The target was a bacterial endonuclease/exonuclease/phosphatase domain-containing protein.

Target sequence: MKKVLLYLFTLLFSTNVVFAKHLDNEMNVMSFNIRMSTKSDGANWWEYRKDLAANVIKFYDVDMFGAQEVLHNQLTDLLDRLPDYGYVGVGREDGKTKGEYSPIFYRKDRFSVVKSGNFWLAEDMNAVGKKGWDAACERVATWAVFKDKESEKEFFFLNTHLDHMGQIARHEGASLVLEQVKQLAGNLPVIVTGDFNAVPTDDPIKVLTDEKDLRHLTHTRTLAPLCYGPEWTFHDYGRVPLDERVWIDYIFIKGNIKVLRHGVLTESLGNLYPSDHCPVISRLLVQ

Starting minibinder sequence: RSEMKRILRQLRNSGGSSYPQHRRRFRRDFNIDGSVDDEAFDAFFRKLYAASDDDDDDDDDDDLLDELVDELLDLFDIDEDELEERMERFARHG

Structure prediction before any mutation:
Amino acid sequence: MKKVLLYLFTLLFSTNVVFAKHLDNEMNVMSFNIRMSTKSDGANWWEYRKDLAANVIKFYDVDMFGAQEVLHNQLTDLLDRLPDYGYVGVGREDGKTKGEYSPIFYRKDRFSVVKSGNFWLAEDMNAVGKKGWDAACERVATWAVFKDKESEKEFFFLNTHLDHMGQIARHEGASLVLEQVKQLAGNLPVIVTGDFNAVPTDDPIKVLTDEKDLRHLTHTRTLAPLCYGPEWTFHDYGRVPLDERVWIDYIFIKGNIKVLRHGVLTESLGNLYPSDHCPVISRLLVQ
Amino acid sequence: RSEMKRILRQLRNSGGSSYPQHRRRFRRDFNIDGSVDDEAFDAFFRKLYAASDDDDDDDDDDDLLDELVDELLDLFDIDEDELEERMERFARHG
Repeated sequence: MKKVLLYLFTLLFSTNVVFAKHLDNEMNVMSFNIRMSTKSDGANWWEYRKDLAANVIKFYDVDMFGAQEVLHNQLTDLLDRLPDYGYVGVGREDGKTKGEYSPIFYRKDRFSVVKSGNFWLAEDMNAVGKKGWDAACERVATWAVFKDKESEKEFFFLNTHLDHMGQIARHEGASLVLEQVKQLAGNLPVIVTGDFNAVPTDDPIKVLTDEKDLRHLTHTRTLAPLCYGPEWTFHDYGRVPLDERVWIDYIFIKGNIKVLRHGVLTESLGNLYPSDHCPVISRLLVQ
Repeated sequence: RSEMKRILRQLRNSGGSSYPQHRRRFRRDFNIDGSVDDEAFDAFFRKLYAASDDDDDDDDDDDLLDELVDELLDLFDIDEDELEERMERFARHG
């Protein structure tokens, strides 16, 4: 009887392990422009809102996120508050720690980095810290191939921040993202996050989503059966009138990915905000 | 001063649906204490965008941008070094 019970227990454990390896796992993906740290933001200076920003990420069970406007001190503040996360990315000014990062954060217990890299949104994408076209500043893209340890599936993730002033830079930057996704991701499922500084009807978004282009991406909101939140992602700490607010933050996908939900998160503690942008979240199933 | 005029020229040429976004970010970066009202900013932006003309004489456009820099100095009651620092911050972050 004891030996039979031990064998039955061992068989059940082995069966459960096999079934767990074949289960598809949902993941929460976020794009989050955290607004760079500057005292000019007054009551919404990063030092006052950094706990709130990190708590939004934790509370919504974010598995992976692309962030924008992350200075080095903000990177360390997030890592201190998010000990279960790793990151990839570099500062846009020197490819090290200077300037804004466009980093990808990921749960270390769930994902491993197969490979990663950075490129600049510029005529020479390998010229570290170079402004591209008519851009006002240097813009960096961060990418990685991740392996999901729970599903054993691999996928490509890219995070960037298109220029806020240069119209040519946004167009050419969007085109460069498509080129690099094609070259680096191959046939892997693709996730792209970012602040694209462009509304859905603007040229850079049309470049990214033109269905006549075989490289095109799809905005996850258009696929989600359940959407939550407003039709805007930028609010300047609530100071922009509702009818002037715009949607400029996106999660795009390509390939075998099911979109289960999409959300725009509007949290505040009175006049204290996580950022001047809303975090954008999608619940995804990489198949 | 020449850098500030370059930034204003670039802001004017940035057009499209990103215009309201730039106006709000500009206000934020320059109006740290909130002492300047939105109507004064709107008047400034109307002057900046009304001067948009691809046939402009370079001397006339340069003089107009000098006037707009002076208007910003008066509007915020700050010196030129402080204005340049705020404009560079605006250009570098957005």

Binding was never measured, and all structures and outcomes described here are computational predictions.

## Trial 1

With p.Ile32Met/p.Arg92Glu, predicted binding was far weaker than for the starting design, and the binder could not be placed reliably. Ile32 had rested against target Ser40, while binder Arg92 had formed salt bridges with target Glu93 and Glu138. A glutamate facing those acids would probably be repelled, although neither swap was tested alone.

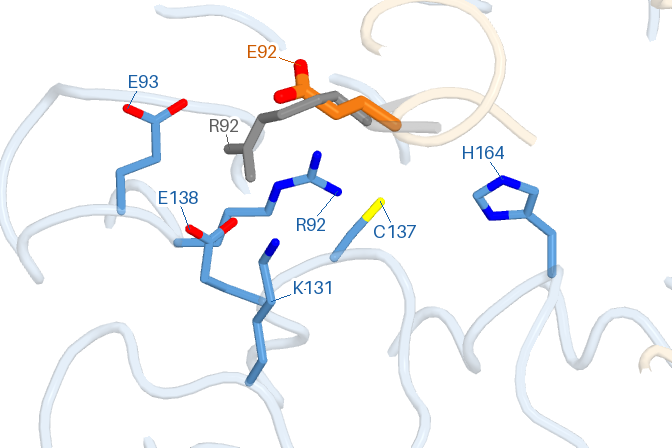
The p.Arg92Glu swap near target Arg92, Glu93 and Glu138, with the old side chain gray, the new one orange and target residues blue. These views use one predicted model apiece and draw its polar contacts as dashes; the text follows the consensus of the predictions, so the two can differ.

## Trial 2

The single swap p.Phe90Leu was strongly disfavored by the calculation. In helix 5, Phe90 had lain against target Met165 and hydrogen-bonded through its backbone to target His164. With leucine, the binding mode became uncertain, suggesting that a broad aromatic ring suits this methionine better than a smaller, branched side chain.

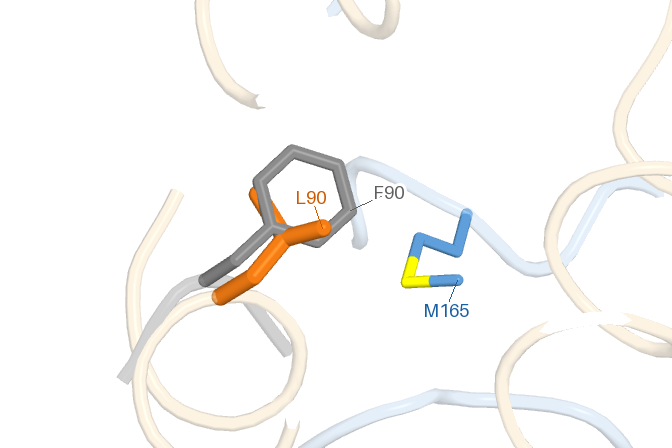
The p.Phe90Leu swap beside target Met165.

## Trial 3

For p.Gln10Lys/p.Ser18Arg/p.Asp29Tyr/p.Phe90Tyr, the predicted effect was large and negative. No dependable complex emerged, so only the old contacts offer clues. Gln10 had touched target Ala136 and Met165, a nonpolar patch that may tolerate charge poorly, and Asp29 had made a salt bridge with target Arg35 that tyrosine cannot reproduce. Any of the four swaps could have contributed.

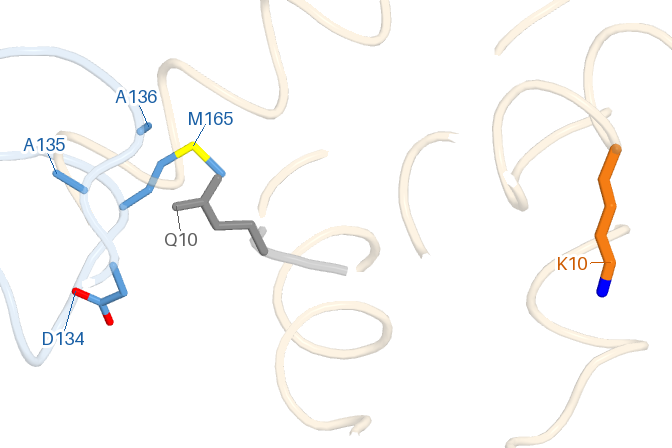
The p.Gln10Lys swap near target Asp134, Ala136 and Met165, with the variant superimposed on the earlier design's pose.

## Trial 4

The pair p.Arg23Tyr/p.Ala91Leu was computed to be highly unfavorable. Arg23 had paired with target Glu244, and Ala91 had just reached target Ala136, Cys137, His164 and Met165. A lost salt bridge or crowding by leucine could explain the result, but the variant's placement was too uncertain to tell.

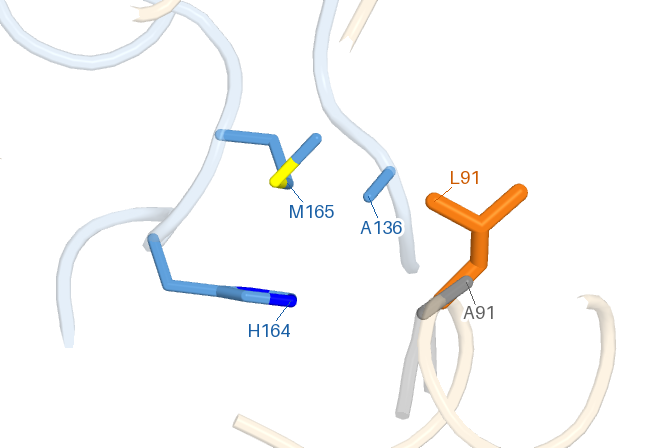
The p.Ala91Leu swap among target Ala136, His164 and Met165.

## Trial 5

After p.Leu11Ile/p.Ala91Gly, predicted binding was much weaker. Both original residues had grazed target Met165, and the variant lacked a well-defined binding mode. Glycine and β-branched isoleucine favor helices less than the residues they replaced, so the cost may have arisen within binder helices 1 and 5.

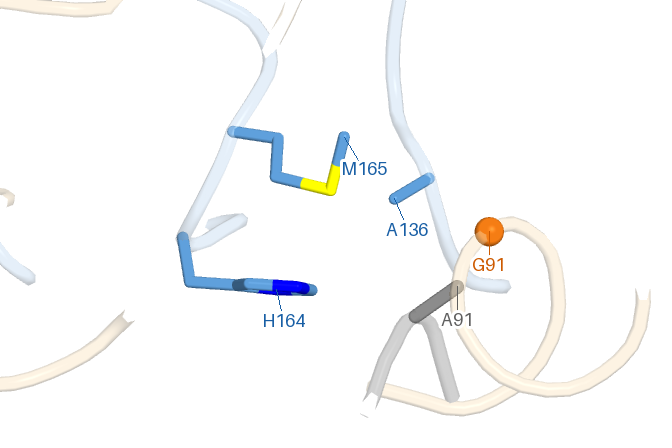
The p.Ala91Gly swap with target Ala136, His164 and Met165.

## Trial 6

The predicted effect of p.Arg24Ser/p.Gly94Leu was roughly neutral, leaving the starting design as the running best. Ser24 exchanged arginine's contacts with target Val240, Pro241 and Glu244 for a hydrogen bond to target Asp236. At the binder's C terminus, Leu94 kept the backbone hydrogen bond to target Arg139, lost those to His161 and Asn197, and leaned on target His164. Gains and losses may have canceled.

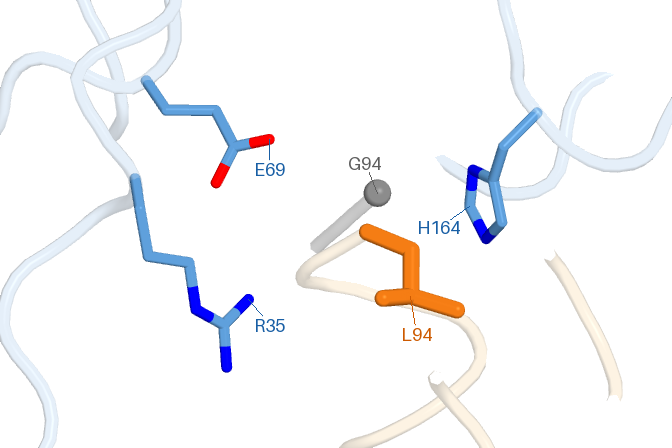
The p.Gly94Leu swap near target Arg35, Glu69 and His164.

## Trial 7

The set p.Ile7Ala/p.Asn13Ala/p.Ser17Pro/p.Phe90Tyr was disfavored by the calculation, and its docking was unreliable. Loop residue Ser17 had hydrogen-bonded to target Asp202, a role proline cannot fill. Tyrosine added a hydroxyl to the ring beside target Met165, but here, as in trial 3, its effect could not be separated from the accompanying swaps.

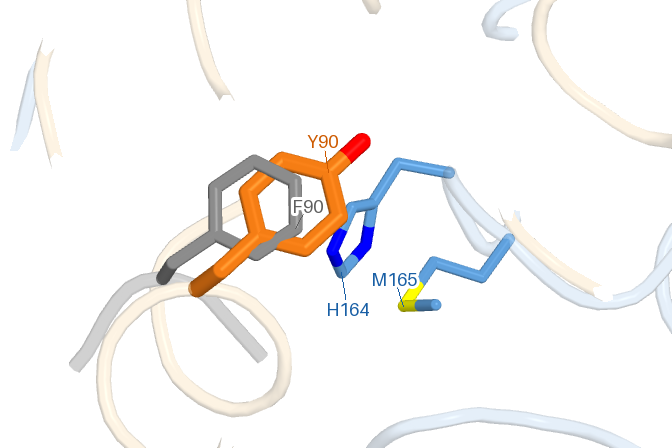
The p.Phe90Tyr swap beside target His164 and Met165.

## Trial 8

With p.Gln10Met/p.Arg24Tyr, predicted binding was far stronger, and this design became the running best. In helix 1, Met10 gave up glutamine's hydrogen bond to the backbone of target Asp134 but stayed against target Ala136 and Met165. In helix 2, Tyr24 still covered target Val240 and Pro241, and replaced the salt bridge to target Glu244 with a hydrogen bond.

Both swaps put less polar side chains on nonpolar patches that the binder already touched, plausibly making those contacts cheaper to bury. Their individual contributions remained unresolved.

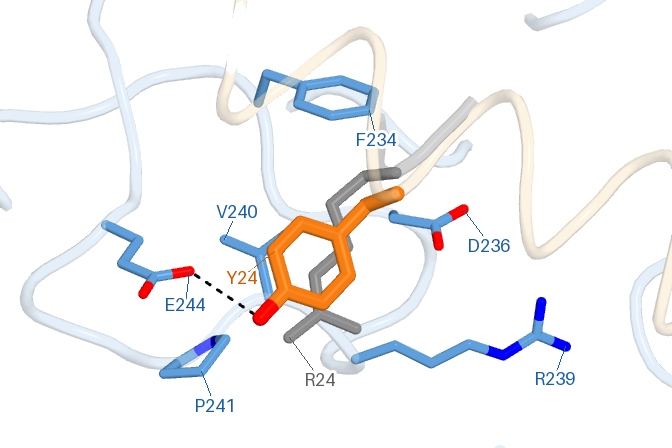
The p.Arg24Tyr swap near target Val240, Pro241 and Glu244.

## Trial 9

The combination p.Ser18Met/p.His22Asn/p.Gly34Asn/p.Arg89Phe was computed to be favorable, and all four swaps were carried forward. Ser18 had only skimmed target Arg170, whereas Met18 settled against target Asn197. Phe89 lay on target Met36 and Thr38, where the running best's arginine had made only glancing contact with Thr38 and Ser40. Asn22 preserved the hydrogen bond to the backbone of target His164 without histidine's packing, and Asn34 had no lasting target contact. Fuller packing at binder positions 18 and 89 is a plausible explanation, though no swap was isolated.

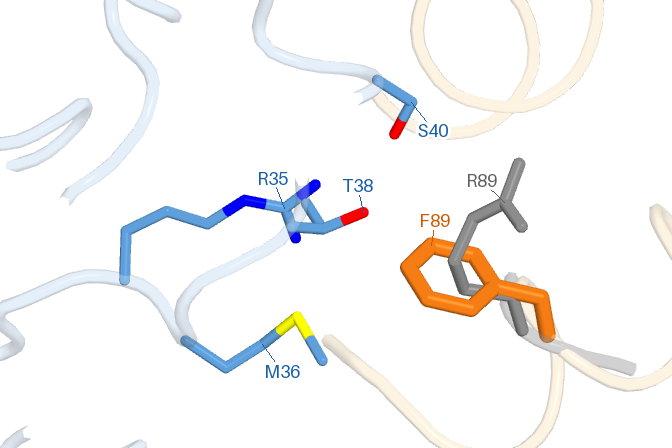
The p.Arg89Phe swap near target Met36, Thr38 and Ser40.

## Trial 10

Predicted binding was essentially unchanged by p.Asp42Lys, which was not retained. Neither residue at this helix 3 position engaged the target persistently, which probably explains why reversing the charge mattered so little.

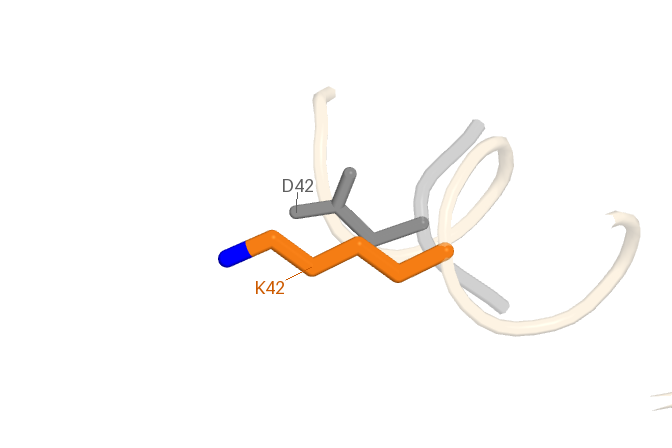
The p.Asp42Lys swap, with no target residue close enough to draw.

## Trial 11

The swaps p.Gly15Ser/p.Arg92Tyr had a negative predicted effect. Ser15 gained a hydrogen bond to target Gln167, but neighboring binder Ser14 lost its backbone bond to target Arg170. Tyr92 still reached target Glu93 and Glu138, through hydrogen bonds in place of salt bridges. Together with trial 1, this hints that the acidic pair prefers a cation despite nearby target Arg92, although each trial included a second swap.

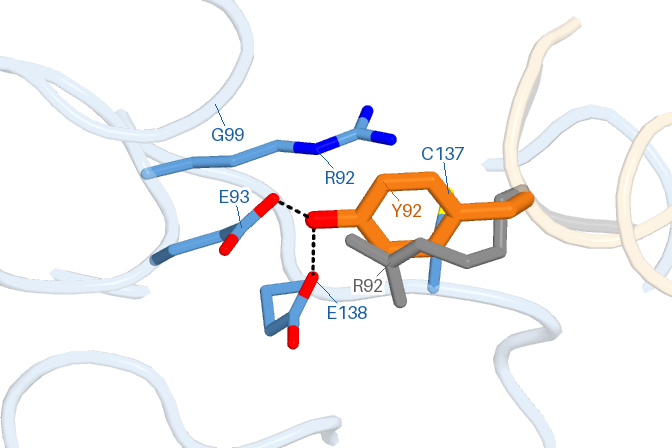
The p.Arg92Tyr swap among target Arg92, Glu93, Cys137 and Glu138.

## Trial 12

With p.Arg23Asn/p.Arg28Lys, predicted binding was weaker. The short, neutral Asn23 lost arginine's salt bridge to target Glu244, while Lys28 kept the bridges to target Asp236 and Asp276. The loss at position 23 was the more visible change, but lysine may also have been an imperfect substitute for arginine's broad guanidinium group.

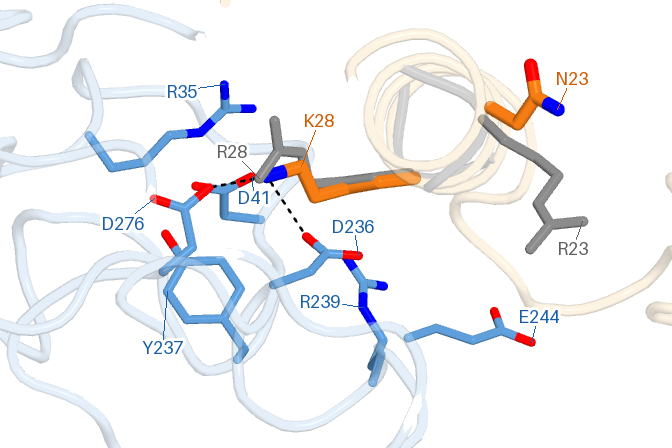
The p.Arg23Asn/p.Arg28Lys swaps with target Asp236, Glu244 and Asp276.

## Trial 13

The set p.Arg6Gln/p.Leu11Phe/p.Ile32Ser/p.Ala91Trp was heavily disfavored by the calculation. Gln6 removed a positive charge near target Lys131, and both Phe11 and Trp91 pressed against target Met165. However, Ser32 loosened the contact with target Ser40, and binder Met10, Ser14 and Ser17 lost contacts with target Ala136, Arg170 and Val199, respectively. The large rings may have made their contacts by displacing helix 1 and the following loop.

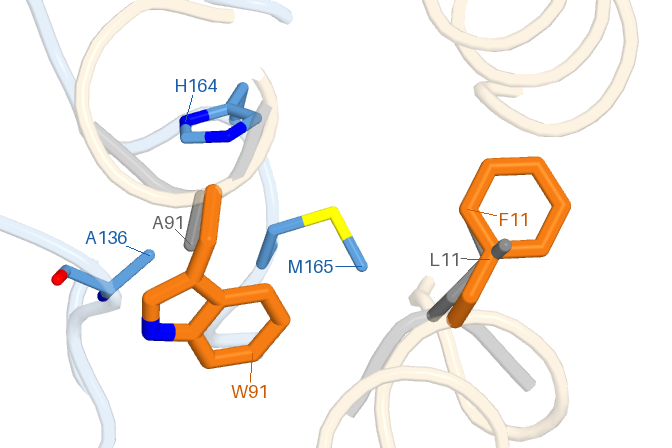
The p.Leu11Phe/p.Ala91Trp swaps around target Ala136, His164 and Met165.

## Trial 14

The single swap p.Gly16Asn was favored by the calculation and entered the running best. Gly16 had brushed target Asp202, while Asn16 made no consistent target contact, so the contacts did not explain the gain. Replacing a flexible glycine may have steadied the binder's loop.

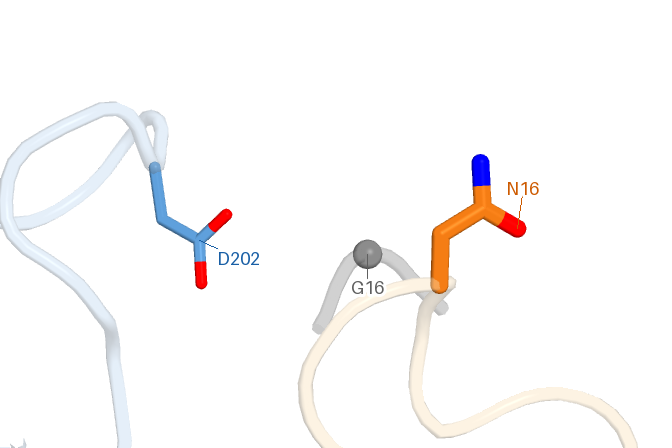
The p.Gly16Asn swap near target Asp202.

## Trial 15

The pair p.Glu39Asp/p.Phe90Leu was computed to be unfavorable. Position 39, in helix 3, had no regular target contact before or after. Leu90 retained the contacts with target His164 and Met165, but binder Gln21 lost its hold on target Glu244 and Val246, and binder Asn22 its hydrogen bond to His164. A few new contacts elsewhere apparently did not compensate. Leucine was the likelier cause, having been disfavored alone in trial 2.

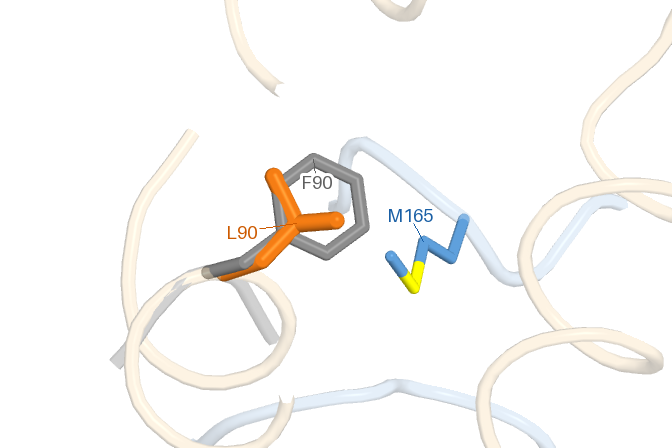
The p.Phe90Leu swap next to target Met165.

## What the predictions favor

The best design overall came from trial 14 and carried p.Gln10Met/p.Gly16Asn/p.Ser18Met/p.His22Asn/p.Arg24Tyr/p.Gly34Asn/p.Arg89Phe. Its interface was modelled with confidence, and its predicted binding was far stronger than that of the starting design.

Final sequence: RSEMKRILRMLRNSGNSMYPQNRYRFRRDFNIDNSVDDEAFDAFFRKLYAASDDDDDDDDDDDLLDELVDELLDLFDIDEDELEERMEFFARHG

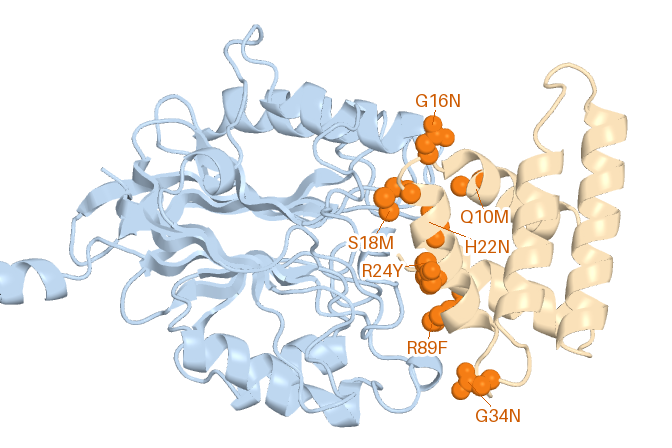
The final complex, with the target pale blue, the binder pale orange and side chains that differ from the start as orange spheres.

The predictions favor nonpolar or aromatic side chains at the main packing sites: binder Met10 and Phe90 around target Met165, Tyr24 over target Val240 and Pro241, Met18 against target Asn197 and Ile248, and Phe89 on target Met36 and Thr38. They also favor keeping the binder's arginines at 28 and 92, facing the target's Asp236/Asp276 and Glu93/Glu138 pairs, and possibly the one at 23. Hydrogen bonds from binder Ser17, Gln21, Asn22, Arg25 and the C terminus support this arrangement, and asparagine is preferred to glycine at loop position 16.

The calculations argue against leucine at binder position 90. More tentatively, because the evidence came from combined swaps, they argue against removing the charge at 92, putting proline at 17, or replacing Ala91 with either glycine or a bulky residue. Extra contact with target Met165 did not by itself ensure stronger predicted binding, so a new contact is best weighed against what is lost around it.